# Nanobody variants against lactoylglutathione lyase

The target is lactoylglutathione lyase from Enterobacterales.

Target sequence: MRIAHIMLRVSNLTRSIKFYTEILNMDLLICKDFPNGKFTIAYVGYGGEFDGALIELTHNWEITEYEIGNGFGHIAIYTEDVFAICDKIILNGGNVVRMPGPKKYGETIIAFATDPDGYQIEFVEYKKTHSINRLNN

Starting nanobody, numbered sequentially along the chain: QVQLQESGGGLVQAGGSLRLSCAASGSGVRMLLVTWYRQAPGKQREWVATMVSERSKEYASSVEGRFTLSRDNAKNTVYLQMNSLKPEDTAVYYCNLWFRGRNYWGQGTQVTVSS

Modelled complex:
Amino acid sequence: MRIAHIMLRVSNLTRSIKFYTEILNMDLLICKDFPNGKFTIAYVGYGGEFDGALIELTHNWEITEYEIGNGFGHIAIYTEDVFAICDKIILNGGNVVRMPGPKKYGETIIAFATDPDGYQIEFVEYKKTHSINRLNN
Amino acid sequence: QVQLQESGGGLVQAGGSLRLSCAASGSGVRMLLVTWYRQAPGKQREWVATMVSERSKEYASSVEGRFTLSRDNAKNTVYLQMNSLKPEDTAVYYCNLWFRGRNYWGQGTQVTVSS
Repeated sequence: MRIAHIMLRVSNLTRSIKFYTEILNMDLLICKDFPNGKFTIAYVGYGGEFDGALIELTHNWEITEYEIGNGFGHIAIYTEDVFAICDKIILNGGNVVRMPGPKKYGETIIAFATDPDGYQIEFVEYKKTHSINRLNN
Repeated sequence: QVQLQESGGGLVQAGGSLRLSCAASGSGVRMLLVTWYRQAPGKQREWVATMVSERSKEYASSVEGRFTLSRDNAKNTVYLQMNSLKPEDTAVYYCNLWFRGRNYWGQGTQVTVSS
């Protein structure tokens, strides 16, 4: 068993798609209108539709705003350069709510940003040294 | 290989109309996230409009109500219908496709609006 996707309700689908694709470098795999249900869905992610979990972005037509509440935490994304992705988010008018820096009790660089609807995203440093050493060994 | 080709530019008088086309070719290409940009001489490239579906289209405030996006999936083509053209719409118009984690750009098509 594996996680196929998580779903986020978004108030503006085009805005959210551009954030996850052009800024976060995901691919847009599917975007489909469902007129009978008055919603549109998109799937974004890294790699192909069979290569790990996706994010489903769901827009109910005529809904311009959602309340996230206090129960949602965040989605975490590995990146080789947490500073670079945060700079890119800021340059594109996005919101970084915790600047890149080490964890309180560790050396791993993390940051937090929000997507256009306020969903929190944690960026976690991933060093290729571990993966390269496994390939070389 | 993915390739984009813009067409439909030209010279038109103010108040006139043009329809730009952006056609894609290449194995497995899908025109899902398509954006039009424009660049006037001596100015920075500016965003014009983005289409992700028939129900999800966004326009710059300077063109909203005058420009309309549409798509023909059978032809792998996105259209920009430009009505009520103004001299300030004069620019090279570029089509961009986000596909498989990359931006693809056309060569651009010149639009000139005379007063």

All structures and binding effects are computed rather than measured, and may be mistaken.

## Trial 1: R100E

With R100E in CDR3, computed binding is essentially unchanged. R100 only grazes target D27, whereas E100 hydrogen-bonds to it through its own backbone. Elsewhere, binder R30 gains a salt bridge to D27 and a hydrogen bond to the target L28 backbone, and binder L32 packs against target I30. These additions bring no net benefit, and the starting design remains the reference.

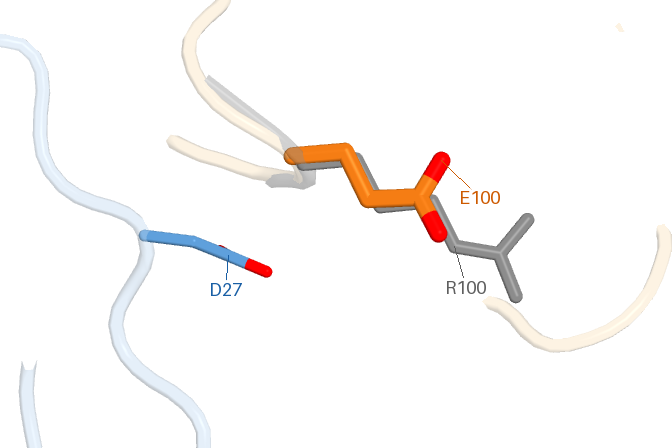
R100E beside target D27, with the old side chain gray, the new one orange and target residues blue. Each close-up shows one of several predicted models, with close polar atoms joined by dashes; only those that persist from model to model count as bonds in the text.

## Trial 2: W98N

W98N, also in CDR3, comes out far behind in the prediction. The tryptophan lies against target T21, E22 and N25, where a helix gives way to a loop, and hydrogen-bonds to the M26 backbone. Asparagine merely brushes T21 and M26, probably being too small to replace the broad indole ring.

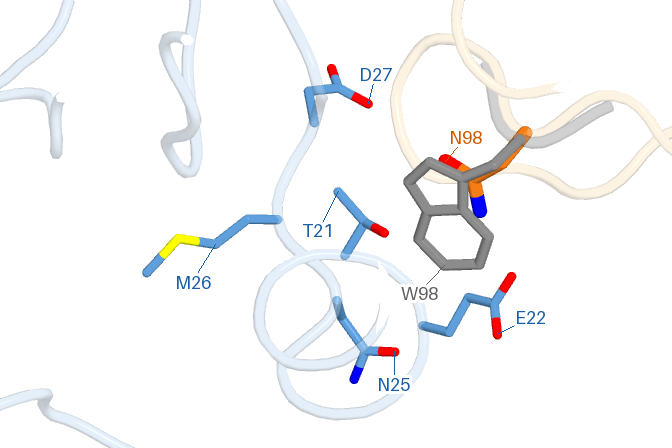
W98N with target T21, E22, N25 and M26.

## Trial 3: V52D

Computed binding drops sharply with V52D in CDR2. V52 packs between target I17 on the helix and C31 on a strand, while the variant has no reliable binding pose. Burying a carboxylate against these nonpolar side chains is likely to be costly.

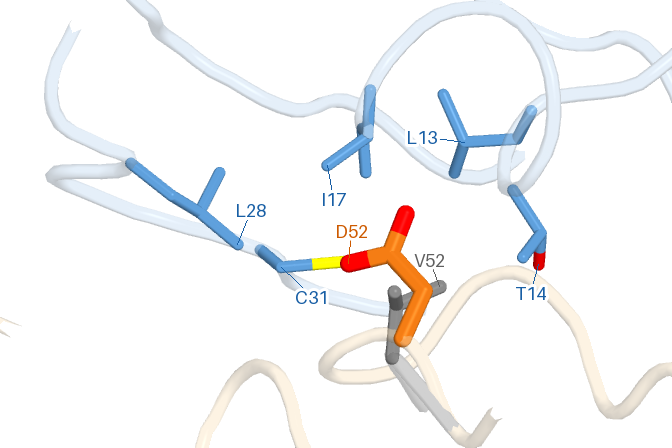
V52D laid onto the earlier pose, near target I17, L28 and C31.

## Trial 4: L33T/S56K

The pair L33T/S56K falls far behind in the prediction. L33 in CDR1 packs against target I17, and S56 in CDR2 lightly touches target L13, T14 and T40. The variant cannot be placed with confidence. Lost hydrophobic packing, crowding by lysine or both could be responsible.

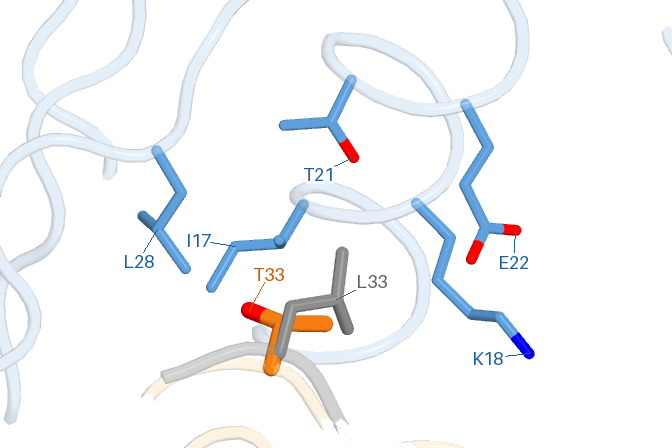
L33T laid onto the earlier pose, near target I17, T21 and L28.

## Trial 5: R55L

R55L in CDR2 lowers computed binding. Like arginine, leucine packs against target D33 and W61 and keeps the backbone hydrogen bond to D33, so the contacts do not explain the decline.

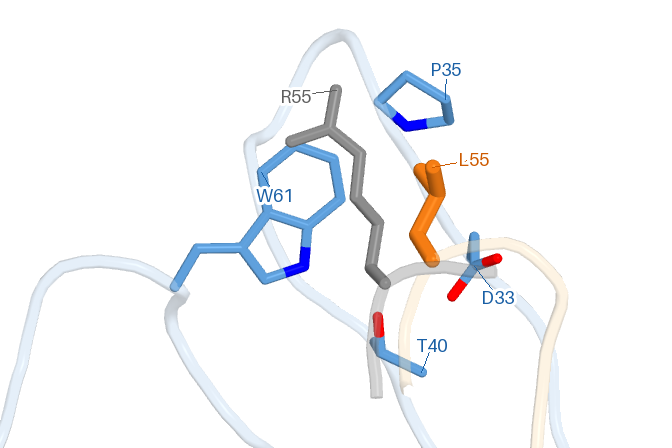
R55L with target D33, T40 and W61.

## Trial 6: L33T/S53L

With L33T/S53L, computed binding goes down steeply. The reference has L33 against target I17 and a hydrogen bond from S53 in CDR2 to target D33, but no dependable pose emerges for the variant. Threonine offers less nonpolar surface and leucine lacks serine's hydroxyl; their effects cannot be separated here.

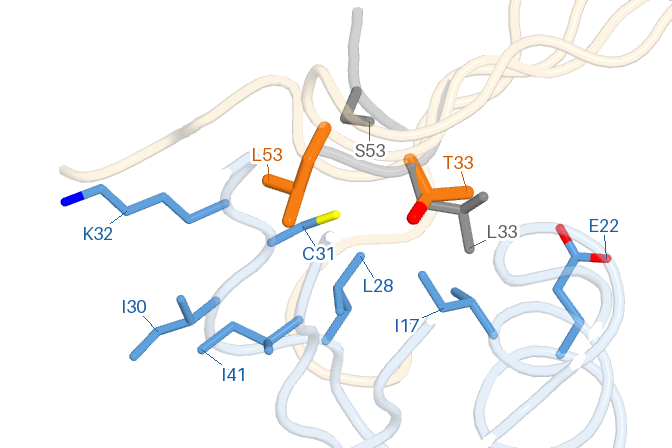
L33T/S53L laid onto the earlier pose, near target I17, L28, I30 and C31.

## Trial 7: S56N

S56N comes out ahead in the prediction. Where serine makes only glancing contact, asparagine packs against target L13 and hydrogen-bonds to target T40. Its slightly longer polar side chain appears to span the gap between helix and strand. This variant becomes the reference.

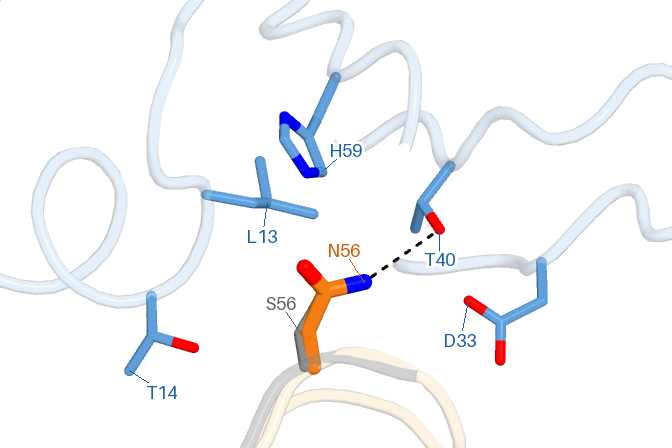
S56N with target L13, T14 and T40.

## Trial 8: R55V

R55V leaves computed binding about level with the new reference. Valine retains the packing against target D33 and W61 and the backbone hydrogen bond to D33, suggesting that arginine's charge is dispensable here. The change is not carried forward.

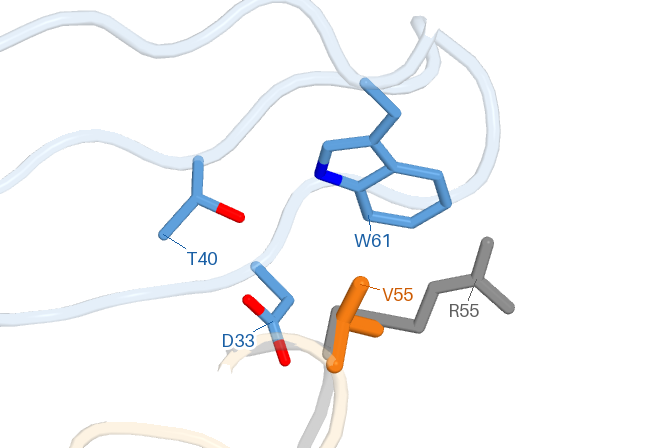
R55V with target D33, T40 and W61.

## Trial 9: R55Q

R55Q comes out neither ahead nor behind in the prediction, and R55 stays. Glutamine preserves the same contacts with target D33 and W61. A hydrogen bond made by the backbone can survive varied side chains, although this does not explain why leucine fares worse in the earlier S56 background.

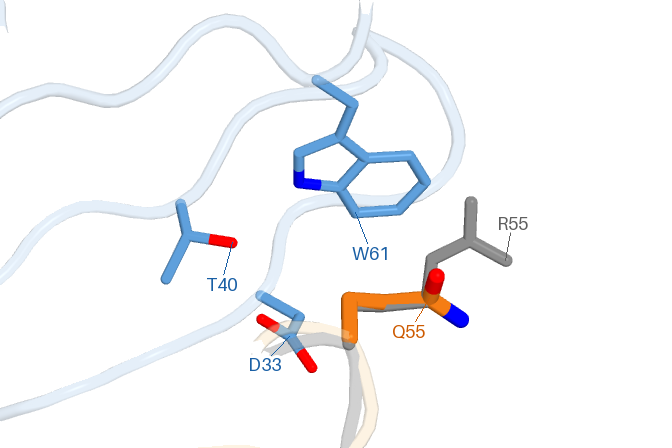
R55Q with target D33, T40 and W61.

## Trial 10: N56Y/W98I

Computed binding falls greatly with N56Y/W98I. The changes remove the amide that bonds to target T40 and the indole that covers target T21, E22 and N25. The variant's pose is uncertain, and this trial alone cannot apportion the loss.

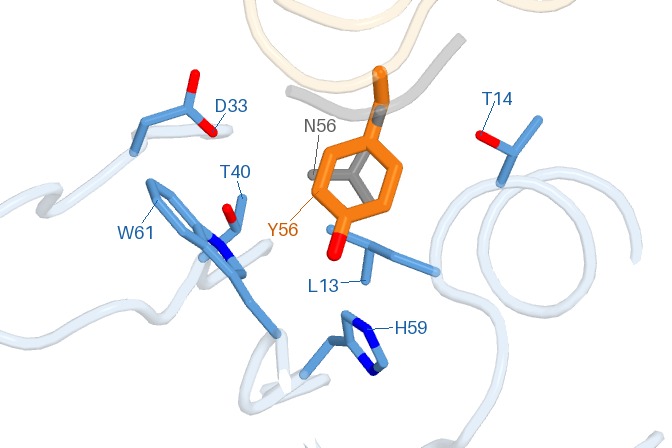
N56Y with target L13, T14, T40 and H59.

## Trial 11: L32V

L32V in CDR1 comes out behind in the prediction. In the reference, leucine packs against both L28 and I30 on the target strand. Valine keeps only the L28 contact, which suggests that this hydrophobic patch needs a longer side chain.

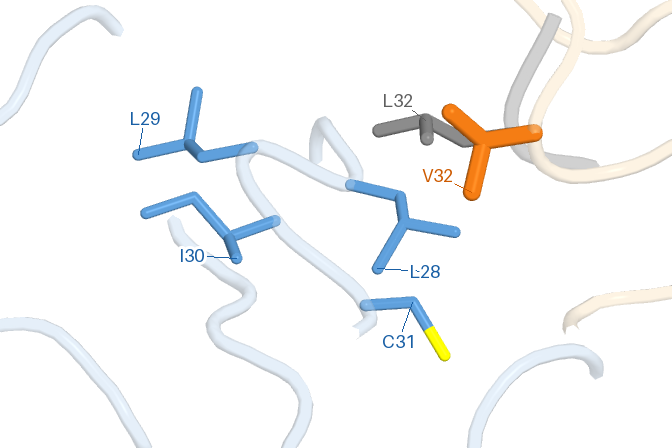
L32V with target L28 and I30.

## Trial 12: N56R

N56R sends computed binding far down. Asparagine fits against target L13 and bonds to T40, whereas the arginine variant yields no trustworthy pose. A long, charged side chain may be hard to accommodate in this space.

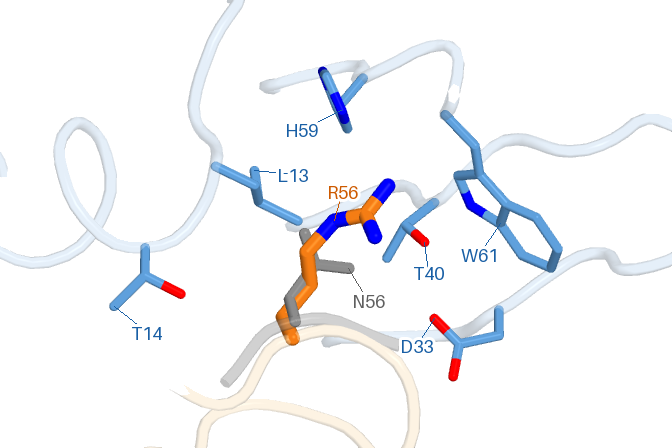
N56R with target L13, T40, H59 and W61.

## Trial 13: N56Y

On its own, N56Y finishes far behind in the prediction. It too lacks a reliable pose, so the fit of N56 against target L13 and T40 has no clear replacement. As tyrosine is uncharged, bulk is a plausible problem shared with arginine. This change could suffice to explain trial 10, leaving the effect of W98I unknown.

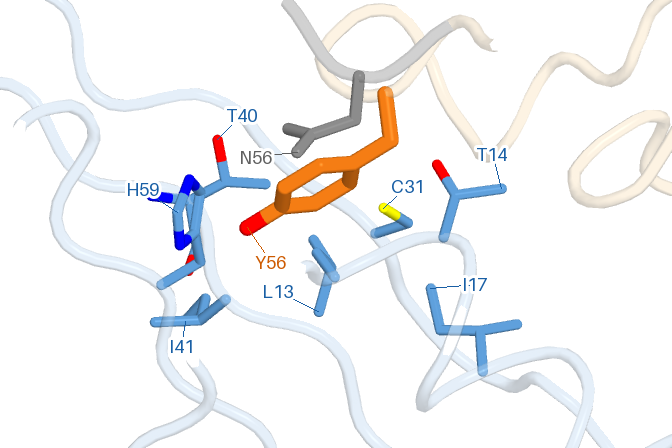
N56Y laid onto the earlier pose, near target L13, I17, T40 and H59.

## Trial 14: L32M/E58D

Computed binding goes up with L32M/E58D. Methionine keeps leucine's packing against target L28 and I30 and also reaches L29. In CDR2, D58 still rests against target T14 but, in this model, loses the hydrogen bond that E58 makes to target N12. Methionine's reach would fit the result with the shorter valine, but neither change is tested alone. Both enter the reference.

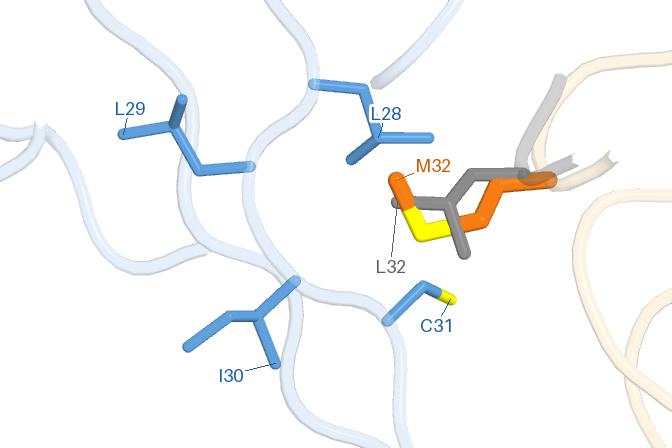
L32M with target L28, L29 and I30.

## Trial 15: W98V

The prediction puts W98V far behind. Valine packs only against target E22, losing tryptophan's packing on T21 and N25 and its hydrogen bond to the M26 backbone. Since polar asparagine and nonpolar valine both fare poorly, the site seems to need the indole's size, and perhaps its hydrogen-bond donor.

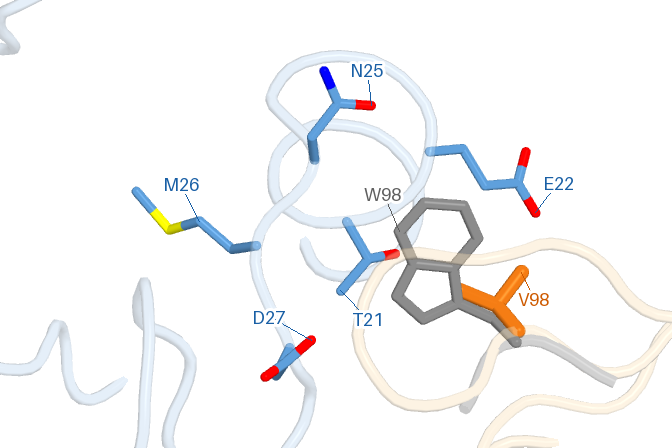
W98V with target T21, E22, N25 and M26.

## Trial 16: G101R

G101R in CDR3 raises computed binding. Glycine offers only a backbone hydrogen bond to target D27. Arginine packs along target N25, M26 and D27 and hydrogen-bonds to the N25 backbone, while binder R100 takes over the backbone bond to D27. The gain probably comes from covering loop surface that glycine cannot reach, and the change is kept.

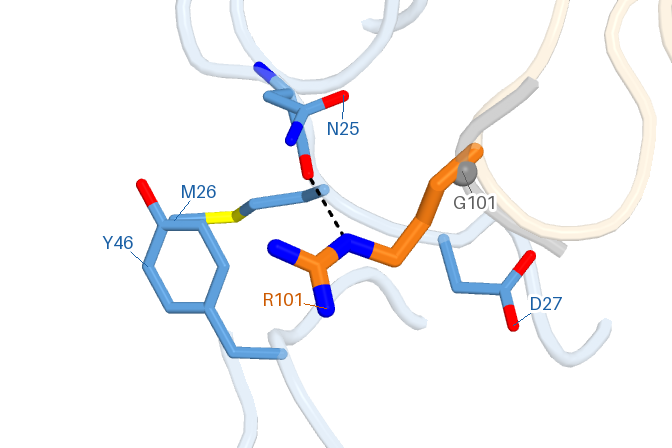
G101R with target N25, M26, D27 and Y46.

## Final design

The best design carries L32M/S56N/E58D/G101R and comes out far ahead of the start in the prediction, with a confidently modelled interface. In this model, D58 does hydrogen-bond to target N12 and M32 no longer packs against target L29, so those details of trial 14 are tentative.

Final sequence: QVQLQESGGGLVQAGGSLRLSCAASGSGVRMMLVTWYRQAPGKQREWVATMVSERNKDYASSVEGRFTLSRDNAKNTVYLQMNSLKPEDTAVYYCNLWFRRRNYWGQGTQVTVSS

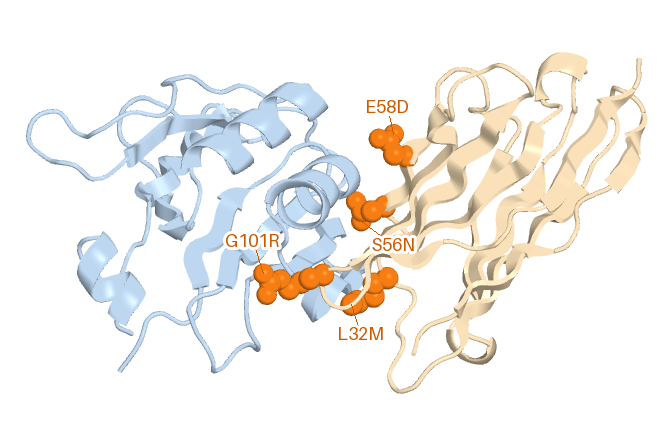
The final complex, with the target pale blue, the binder pale orange and side chains that differ from the start as orange spheres.

## What the target wants from a binder

The predictions favor nonpolar packing on the target's helix and neighboring strand. Binder V52 sits against target I17 and C31, and a long hydrophobic residue at binder position 32 covers target L28 and I30. Aspartate at 52 and valine at 32 are best avoided. Binder L33, against target I17, is prudent to keep, though it is never changed alone.

In CDR3, the predictions favor tryptophan at 98, over target T21, E22 and N25 and bonded to the M26 backbone; smaller replacements are strongly disfavored. Arginine at 101 extends this coverage along target N25 to D27, while position 100 accepts either charge.

In CDR2, position 56 does best with a compact polar residue, asparagine, between target L13 and T40, and poorly with bulky arginine or tyrosine. Position 55 tolerates valine and glutamine, though leucine is disfavored. The modelled interface also holds hydrogen bonds from binder R30, T50, S53 and D58 to the target's L29 backbone, K18, D33 and N12, respectively, whose individual importance is untested.